# Tuning a minibinder against a Bacillales CBS domain-containing protein

The target is a CBS domain-containing protein from Bacillales, possibly one domain of a longer chain. The site is an exposed strand flanked by helices and loops, and the binder has 72 residues. Every structure described here, and every rise, fall or tie in binding, is computed rather than measured.

Target sequence: MHIRDLIVERLAVATVKVDQSVSDTLKKINETGYRCIPVVDEADNYKGMIYKVDLLSYLYEEKGDAEQSINHLLRHQDTYLFEDASFLSTLLNIKALPFISIVRDDKLIGIVTHNKIESVFEDAFGTKTGGLNITLASTEARGMIRKLTTALKDENIEGLMTLDNGSALARRVVLTLEDEKSEEEANRIKEKLEKNGFRILQMQQIDPK

Starting binder: GRSYTITVEKALEGGSVILDVEAVNNDTGEVVMKMYVFVIVDDDDEAQEFLDDAIDAVIRRLEPDSVTVIVN

This is the structural model for those sequences.
């Protein structure tokens, strides 16, 4: 899966120029309601990110010159992805950022936001089509995935996530099965999982949207 | 048709394995199965076990006559 479908296209992205003044940039950010926006040069090359907090700190804590350019306040000048980046690479790189910039031939072509990432998980865990979401615990870590997929061989697993609970005695697993299940079907699935050494903590039907 | 292509996009970073698994029926072009896996692993051997198990789970579910597996 490539991220092209997740990109907020350049025309929809508010930006400022690297040679723009601190005061003008702060006005622009305030108009957007965002806390951070990308910075470009006159040729639309990506130059970094500008944070509202850094503009405020420069003006009010450092007593800085409001007419100076923002060039010395940029962050993440070298942090971006290309349009052919995988979803997985994007997920790992966006963790500590408000968004991640997407670049082609040095030019800003868009951004990926956490909202776009969240929408992929909503799709994967059946928000639009519905499905059975199950939280379970296992007392055995090695071979857990094989036991789980063997017990559920007749089901399509749309999502599978393990959580480290800080204990060597148990792992939590969250999974989503495709398609709505009747109560009888859900109980059968529960029995299969329990027979294979899993303890069911929660089962929840996800309604289609 | 029972001919499928399984494509896996894998990332290993910071003790995490993320798999994006997709199975396509080669005759119809239809995506017949998607599975997202996000797991925390202790080492590369465990990561490989998760990858192999995810692919095997798809193969067992599909019961194909032929399958092509692509890991990126």
């Amino acid at each position: 899966m490539h991220i092209r479908d997740l990109i907020v296209e350049r025309l929809a992205v508010a930006t400022v120029k690297v040679d723009q003044s601190v005061s003008d940039t702060l006005k622009k950010i305030n108009e957007t309601g965002y806390r951070c926006i990308p910075v470009v040069d006159e040729a639309d090359n990506y130059k970094g990110m500008i944070y509202k907090v850094d503009l405020l700190s420069y003006l009010y804590e450092e007593k800085g010159d409001a007419e100076q350019s923002i060039n010395h306040l940029l962050r993440h000048q070298d942090t971006y992805l290309f349009e052919d980046a995988s979803f997985l690479s994007t997920l790992l790189n966006i963790k500590a950022l408000p968004f991640i910039s997407i670049v082609r031939d040095d030019k800003l072509i868009g951004i990926v936001t956490h909202n776009k990432i969240e929408s992929v998980f909503e799709d994967a865990f059946g928000t639009k089509t519905g499905g059975l979401n199950i939280t379970l615990a296992s007392t055995e870590a090695r071979g857990m995935i094989r036991k789980l997929t063997t017990a559920l061989k007749d089901e399509n697993i749309e999502g599978l996530m393990t959580l480290d609970n800080g204990s060597a005695l148990a792992r939590r697993v969250v999974l989503t099965l495709e398609d709505e299940k009747s109560e009888e079907e859900a109980n059968r699935i529960k029995e299969k999982l329990e027979k294979n050494g899993f303890r069911i903590l929660q089962m929840q039907q996800i309604d289609p949207k | 048709g029972r001919s499928y292509t399984i494509t896996v996009e894998k990332a290993l970073e910071g003790g995490s394995v993320i798999l994006d698994v997709e199975a396509v029926n080669n005759d119809t072009g239809e995506v017949v199965m998607k599975m997202y896996v996000f797991v925390i692993v202790d080492d590369d051997d465990e990561a490989q076990e998760f990858l192999d198990d995810a692919i095997d789970a798809v193969i067992r579910r599909l019961e194909p006559d032929s399958v092509t597996v692509i890991v990126n």

At the start, the binder's third strand pairs with the target through backbone hydrogen bonds from binder Tyr36 and Phe38 to target Glu158, Leu160 and Thr162. The binder's helix runs past target Arg142, Ile145, Arg146 and Thr149. Each mutant is compared with the parent sequence, meaning the best design so far.

## 1. Phe38Val

Phe38Val is likely a wash. Valine keeps the third strand's backbone hydrogen bonds to target Leu160 and Thr162 and still rests against target Met161. It suits strands well, and the pairing apparently needs no ring in this background. The parent keeps Phe38.

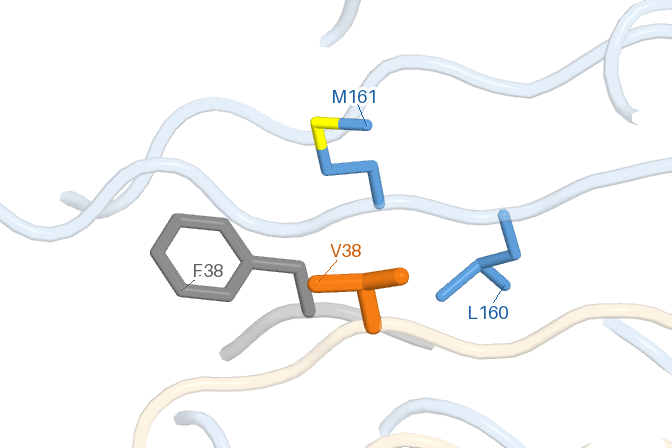
Phe38Val beside target Leu160 and Met161, with the old side chain gray, the new one orange and target residues blue. Only one of the repeated predictions is pictured each time, with dashes for its possible hydrogen bonds; only those that persist from model to model count as bonds in the text.

## 2. Ser16Ile, Ile18Glu and Tyr36Leu

With Ser16Ile, Ile18Glu and Tyr36Leu, the binder's predicted hold on the target tightens. On the second strand, Ile16 reaches target Leu88, whereas serine had no steady partner. Glu18 keeps the Leu88 contact, adds target Phe87 and hydrogen-bonds to the target backbone at Met1 and Leu88. Leu36 preserves tyrosine's strand pairing and contact with target Ala124.

Nearby, binder Phe38 now meets target Phe87. Better coverage of this hydrophobic patch is a plausible explanation, though no single mutation can take the credit. All three enter the parent sequence.

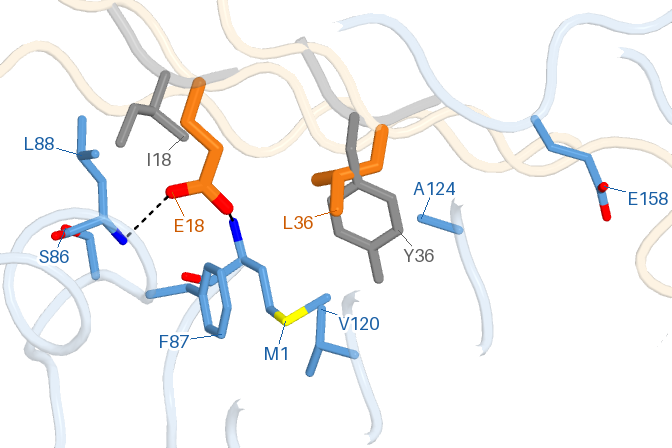
Tyr36Leu and Ile18Glu near target Met1, Phe87, Leu88 and Ala124.

## 3. Lys34Arg and Ala57Gln

Adding Lys34Arg and Ala57Gln is expected to make binding weaker. Strand position 34 only grazes the target with either residue. On the helix, Gln57 keeps alanine's contact with target Thr149 and adds a hydrogen bond to the target Glu155 backbone, but binder Arg61 loses its packing against target Asp154. That trade may be unfavorable, and both mutations are dropped.

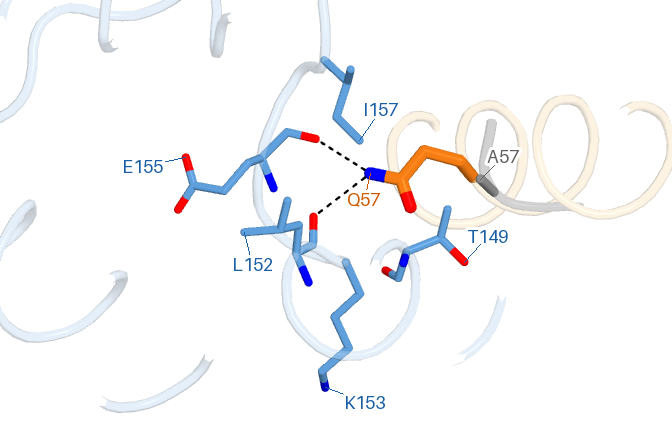
Ala57Gln near target Thr149, Glu155 and Ile157.

## 4. Met35Trp and Leu36His

The model output for Met35Trp with Leu36His is impaired binding. On the pairing strand, Trp35 keeps methionine's contact with target Ile157, bonds to its backbone and reaches target Thr149, while His36 adds target Met1. However, binder Glu9 loses target Met1 and His2, and binder Glu13 loses target Leu92. The rings may shift how the sheet sits. The parent is unchanged.

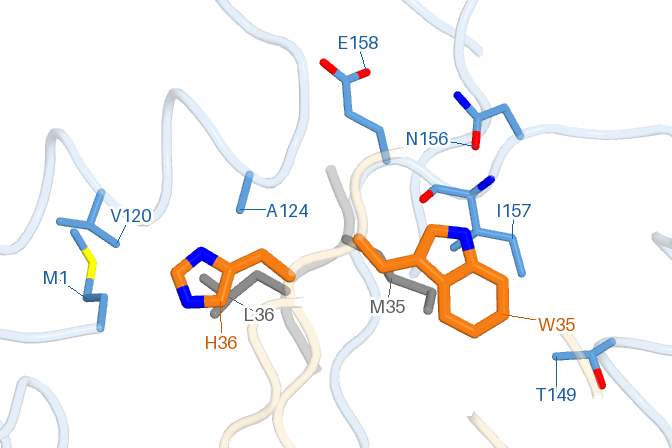
Leu36His and Met35Trp near target Met1, Ala124, Thr149 and Ile157.

## 5. Phe50Val and Ala57Tyr

Consider Phe50Val with Ala57Tyr, a pair that tends to improve modelled binding. Val50 only brushes target Ile145, where phenylalanine was packed. Tyr57 extends beyond alanine's reach to lie across target Thr149 and Ile157, hydrogen-bonding to the target backbone at Glu155 and Ile157.

A broad ring with a polar tip seems to suit this spot, although the smaller residue at 50 may also help the helix settle. Both join the parent sequence.

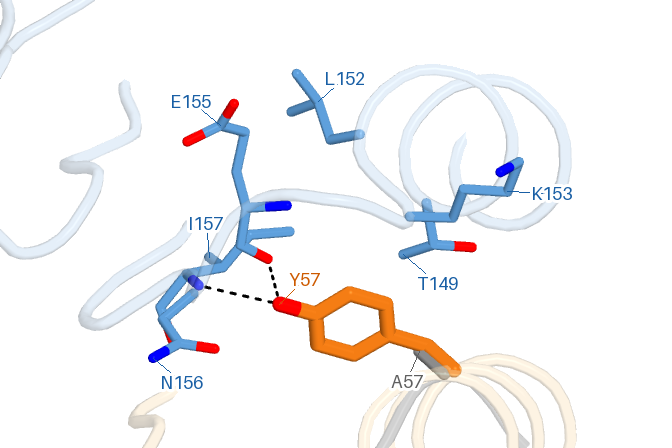
Ala57Tyr beside target Thr149, Glu155 and Ile157.

## 6. Glu46Gln

Basically, Glu46Gln pushes predicted binding nowhere. The helix glutamate lay against target Arg142, while glutamine has no steady contact, and binder Glu49 loses its salt bridge to that arginine. A negative charge at 46 therefore seems to contribute little. The parent stays as it is.

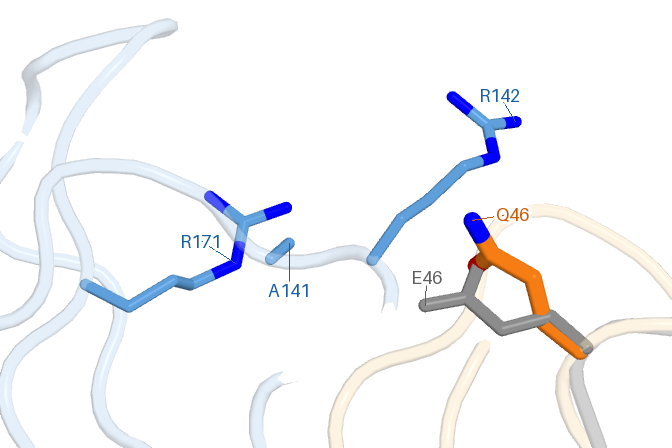
Glu46Gln near target Ala141, Arg142 and Arg171.

## 7. Glu46Phe

Glu46Phe is likely an improvement. Glutamate packed only against target Arg142, whereas phenylalanine covers target Ala141 too. The salt bridge to Arg142 passes from binder Glu49 to binder Asp42. Arginine offers a hydrocarbon stem and a flat head as well as a charge, which may explain why a ring helps where glutamine did not. Phe46 is carried forward.

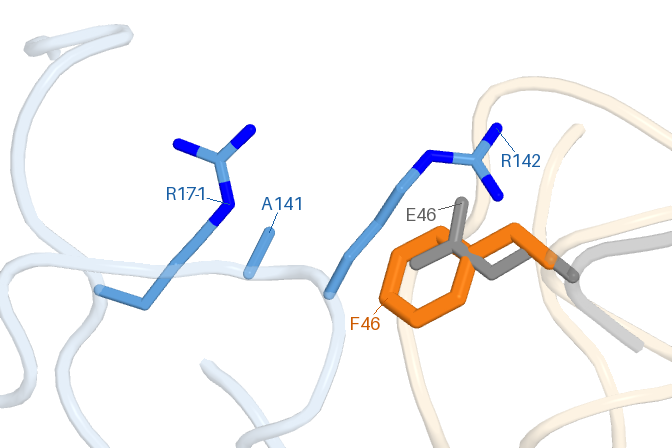
Glu46Phe near target Ala141, Arg142 and Arg171.

## 8. Asp20Ile

With Asp20Ile, the computed hold on the target loosens. This second-strand position still touches target Met1 and gains target Phe87, but binder Ala11 and Glu13 both lose target Leu88. The added hydrophobic contact may come at the first strand's expense. Asp20 stays.

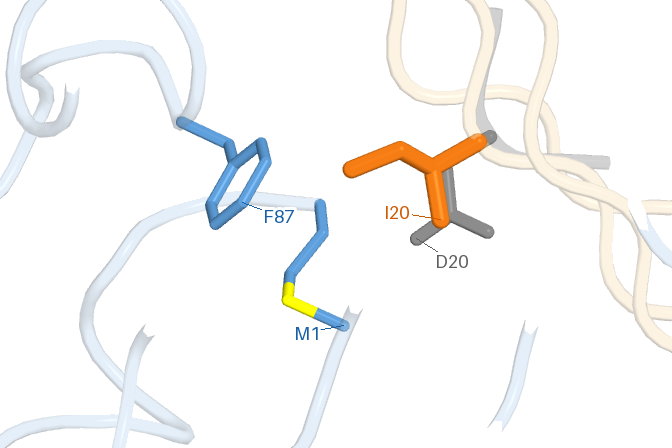
Asp20Ile beside target Met1 and Phe87.

## 9. Val32Ile, Val37Trp and Asp45Glu

Adding Val32Ile, Val37Trp and Asp45Glu should leave predicted binding about the same. Ile32 loses a marginal contact with target Asn156. Trp37 spreads from target Leu160 onto Thr149, Ile157 and Gly159, and Glu45 forms a salt bridge with target Arg142, which aspartate scarcely reached.

Meanwhile, binder Met35 loses target Ile157 and binder Asp42 loses its bridge to target Arg142, so the new contacts seem mostly to replace old ones. None of the three is kept.

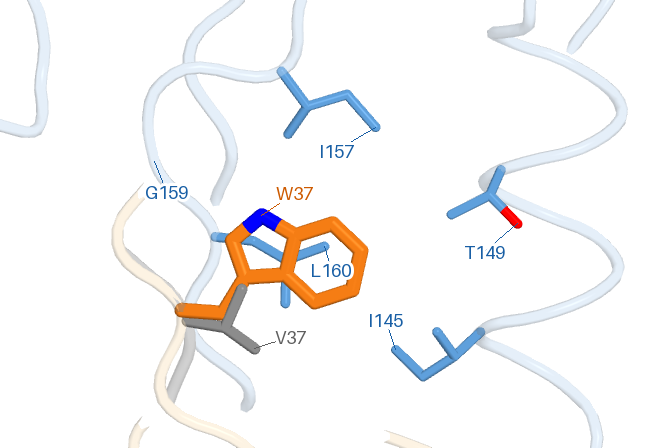
Val37Trp near target Thr149, Ile157, Gly159 and Leu160.

## 10. Glu13Arg and Lys34Ile

For Glu13Arg with Lys34Ile, the model gives severely impaired binding. On the first strand, Glu13 lay against target Leu88, Ser89 and Leu92. Arginine retains only Leu88, and binder Ala11 loses that leucine. Position 34 remains peripheral, so the contacts point toward position 13, though the two mutations are not separated. Both are discarded.

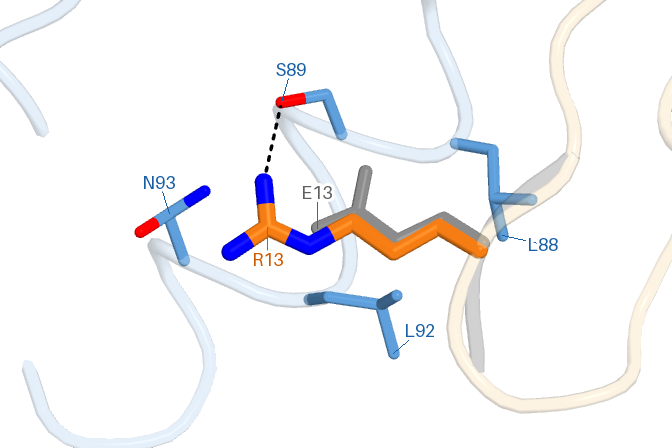
Glu13Arg near target Leu88, Ser89, Leu92 and Asn93.

## 11. Asp20Tyr

Consider Asp20Tyr, which tends to worsen predicted binding. The ring touches target Met1 just as aspartate did, and the salt bridge to target Arg142 moves from binder Asp42 to Glu49. These contacts do not explain the drop, but together with Asp20Ile it suggests a preference for something small or acidic. The parent keeps Asp20.

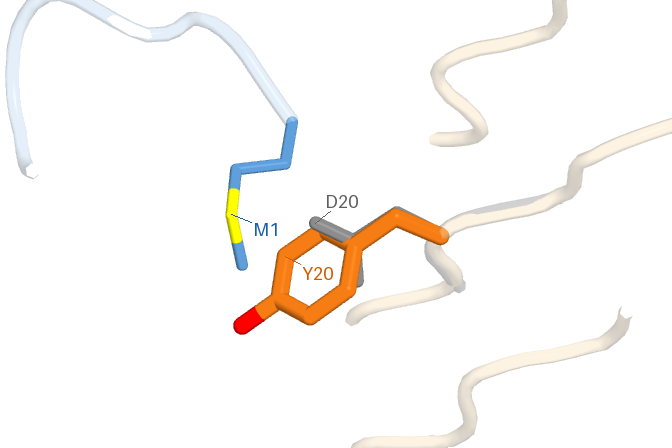
Asp20Tyr beside target Met1.

## 12. Met35Trp and Val39Thr

Basically, Met35Trp with Val39Thr pushes computed binding downward. Trp35 adds target Glu158 and Leu160 to the Ile157 contact, and Thr39 sits against target Thr162 as valine did. Binder Asp53 loses its hydrogen bond to the target Arg146 backbone. Tryptophan may be too bulky here, though both of its appearances involve another mutation. The parent stands.

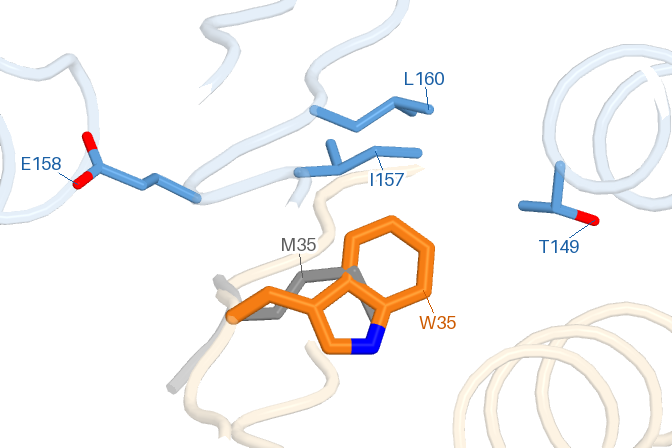
Met35Trp near target Thr149, Ile157, Glu158 and Leu160.

## 13. Glu18Ile, Phe46Glu and Arg61Lys

The combination of Glu18Ile, Phe46Glu and Arg61Lys is likely a setback. Ile18 gives up target Phe87 and the bond to the target Leu88 backbone, and Glu46 gives up target Ala141. On the helix, Lys61 still bonds to target Asn156 but loses arginine's bonds to the target backbone at Lys153, Asp154 and Glu155, perhaps because lysine has fewer donor groups. Any of these losses could contribute, and nothing is carried forward.

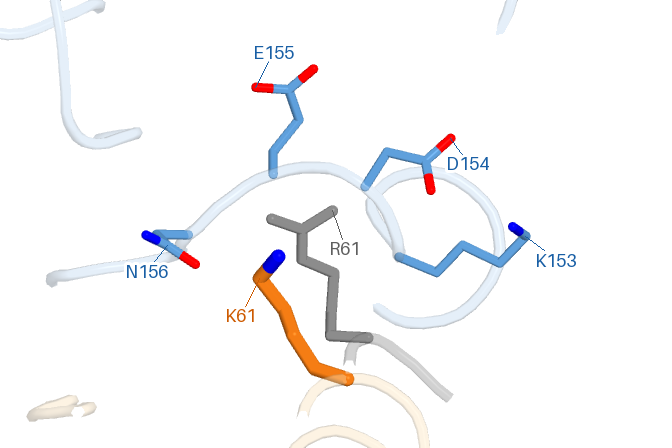
Arg61Lys beside target Lys153, Asp154, Glu155 and Asn156.

## 14. Val39Gln and Tyr57Thr

With Val39Gln and Tyr57Thr, the modelled hold loosens sharply. Gln39 adds a hydrogen bond to target Thr162, and Thr57 makes one to target Thr149. Gone are tyrosine's packing against target Ile157 and its bonds to the target backbone. Threonine is probably too short for that job, although Gln39 may share the blame. Neither is kept.

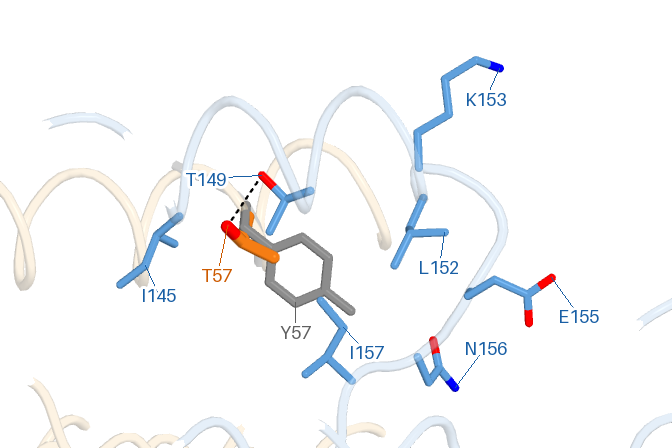
Tyr57Thr near target Thr149, Glu155 and Ile157.

## 15. Asp53Ala

Adding Asp53Ala is expected to make little difference to binding. Alanine loses both the salt bridge to target Arg146 and the hydrogen bond to its backbone, yet still nestles against target Ile145 and Arg146. Those polar bonds may barely repay the cost of shedding water. The parent retains Asp53.

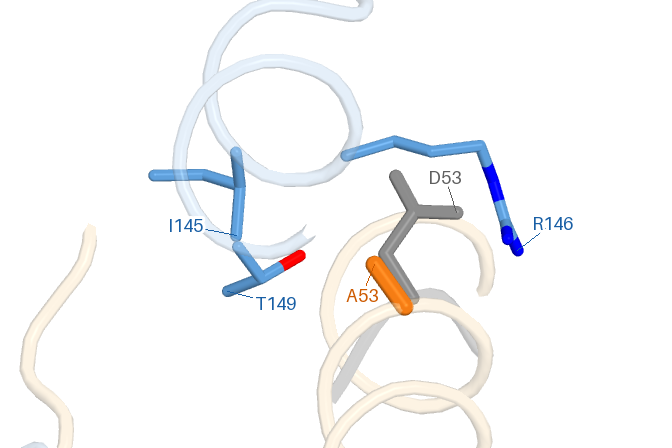
Asp53Ala near target Ile145, Arg146 and Thr149.

## 16. Ile40Lys

The model output for Ile40Lys is impaired binding. The strand's backbone bond to target Thr162 survives and another forms to target Arg171, but the side chain leaves target Leu163 and Asp164 for Asn165. Binder Asp42 also loses its bridge to target Arg142. A flexible positive residue may be a poor substitute for compact packing near these arginines. Ile40 stays.

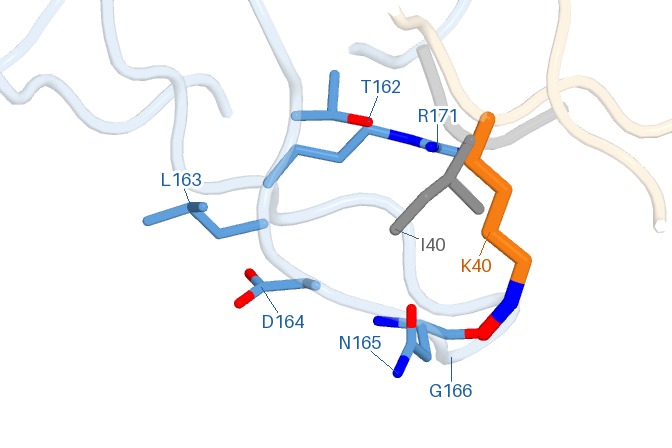
Ile40Lys near target Thr162, Leu163, Asp164, Asn165 and Arg171.

## 17. Glu13Gln and Leu36Val

Consider Glu13Gln with Leu36Val, which together tend to worsen computed binding. Gln13 keeps target Ser89 and Leu92 but loses Leu88, while Val36 preserves the strand pairing and the contact with target Ala124. Thinner coverage of Leu88, the missing charge or the shorter side chain at 36 could each be responsible. The parent is unchanged.

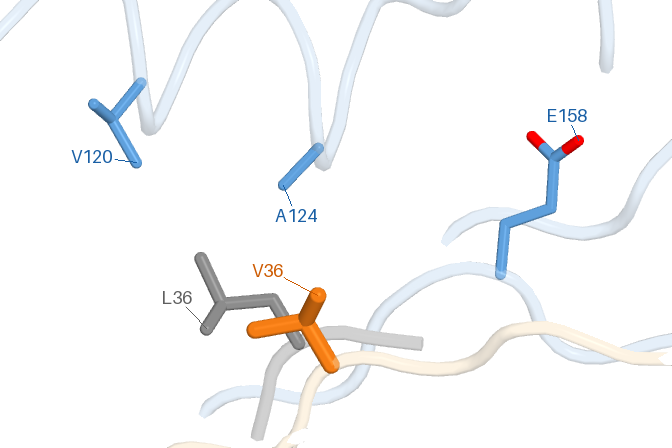
Leu36Val near target Val120, Ala124 and Glu158.

## 18. Leu12Ser, Phe38Asn and Ile40Thr

Basically, Leu12Ser, Phe38Asn and Ile40Thr push predicted binding steeply downward. First-strand position 12 only skims target Leu88 either way. Asn38 loses target Phe87 and Phe121, and Thr40 trades packing against target Leu163 and Asp164 for a hydrogen bond to Thr162.

The backbone pairing survives, so lost hydrophobic packing is the probable cause. That fits the earlier tolerance of nonpolar Val38, albeit in a different parent. All three are dropped.

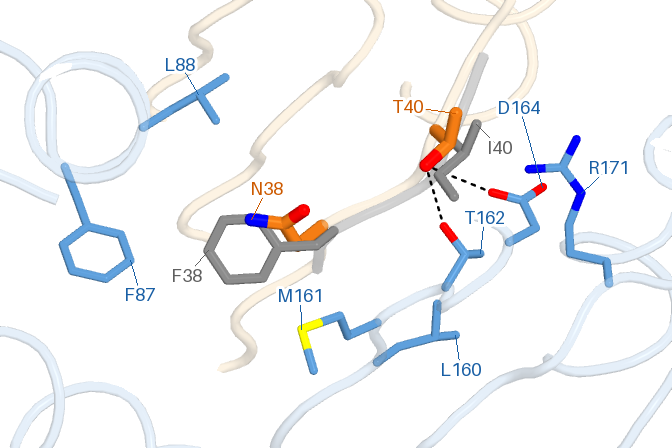
Phe38Asn and Ile40Thr near target Phe87, Met161, Thr162 and Asp164.

## What this target wants from a binder

The best design is mutant 7, predicted to bind far better than the start. It carries Ser16Ile, Ile18Glu, Tyr36Leu, Glu46Phe, Phe50Val and Ala57Tyr.

Final binder: GRSYTITVEKALEGGIVELDVEAVNNDTGEVVMKMLVFVIVDDDDFAQEVLDDAIDYVIRRLEPDSVTVIVN

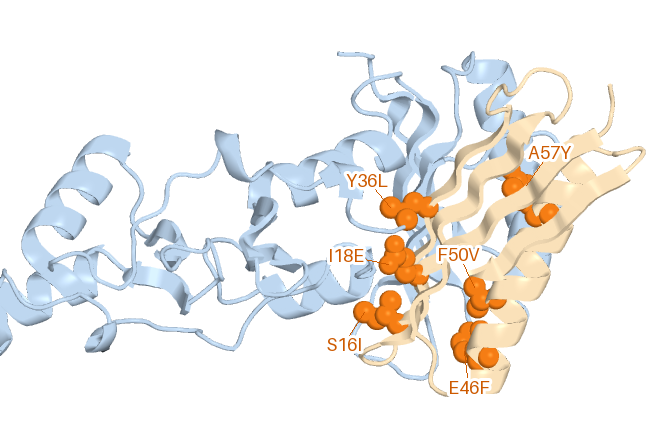
The final complex, with the target pale blue, the binder pale orange and side chains that differ from the start as orange spheres.

The predictions favor a binder strand paired with target Glu158 to Thr162 and lined with nonpolar side chains, here Met35, Leu36, Phe38 and Ile40. Beside it, they favor covering the target helix around Phe87 and Leu88 with hydrophobic Ile16 and the long acidic side chains of Glu13 and Glu18.

On the binder's helix, they favor an aromatic ring at 46 against target Ala141 and Arg142, tyrosine at 57 spanning target Thr149 and Ile157, and arginine at 61 bonding to the target's loop backbone. Negative charge at binder position 46 or 53 appears dispensable.

The predictions argue against large hydrophobic residues at binder position 20 and lysine at 40. Less certainly, because these mutations came in groups, they also disfavor replacing Glu13 or Tyr57, placing tryptophan at 35, and making 38 and 40 polar.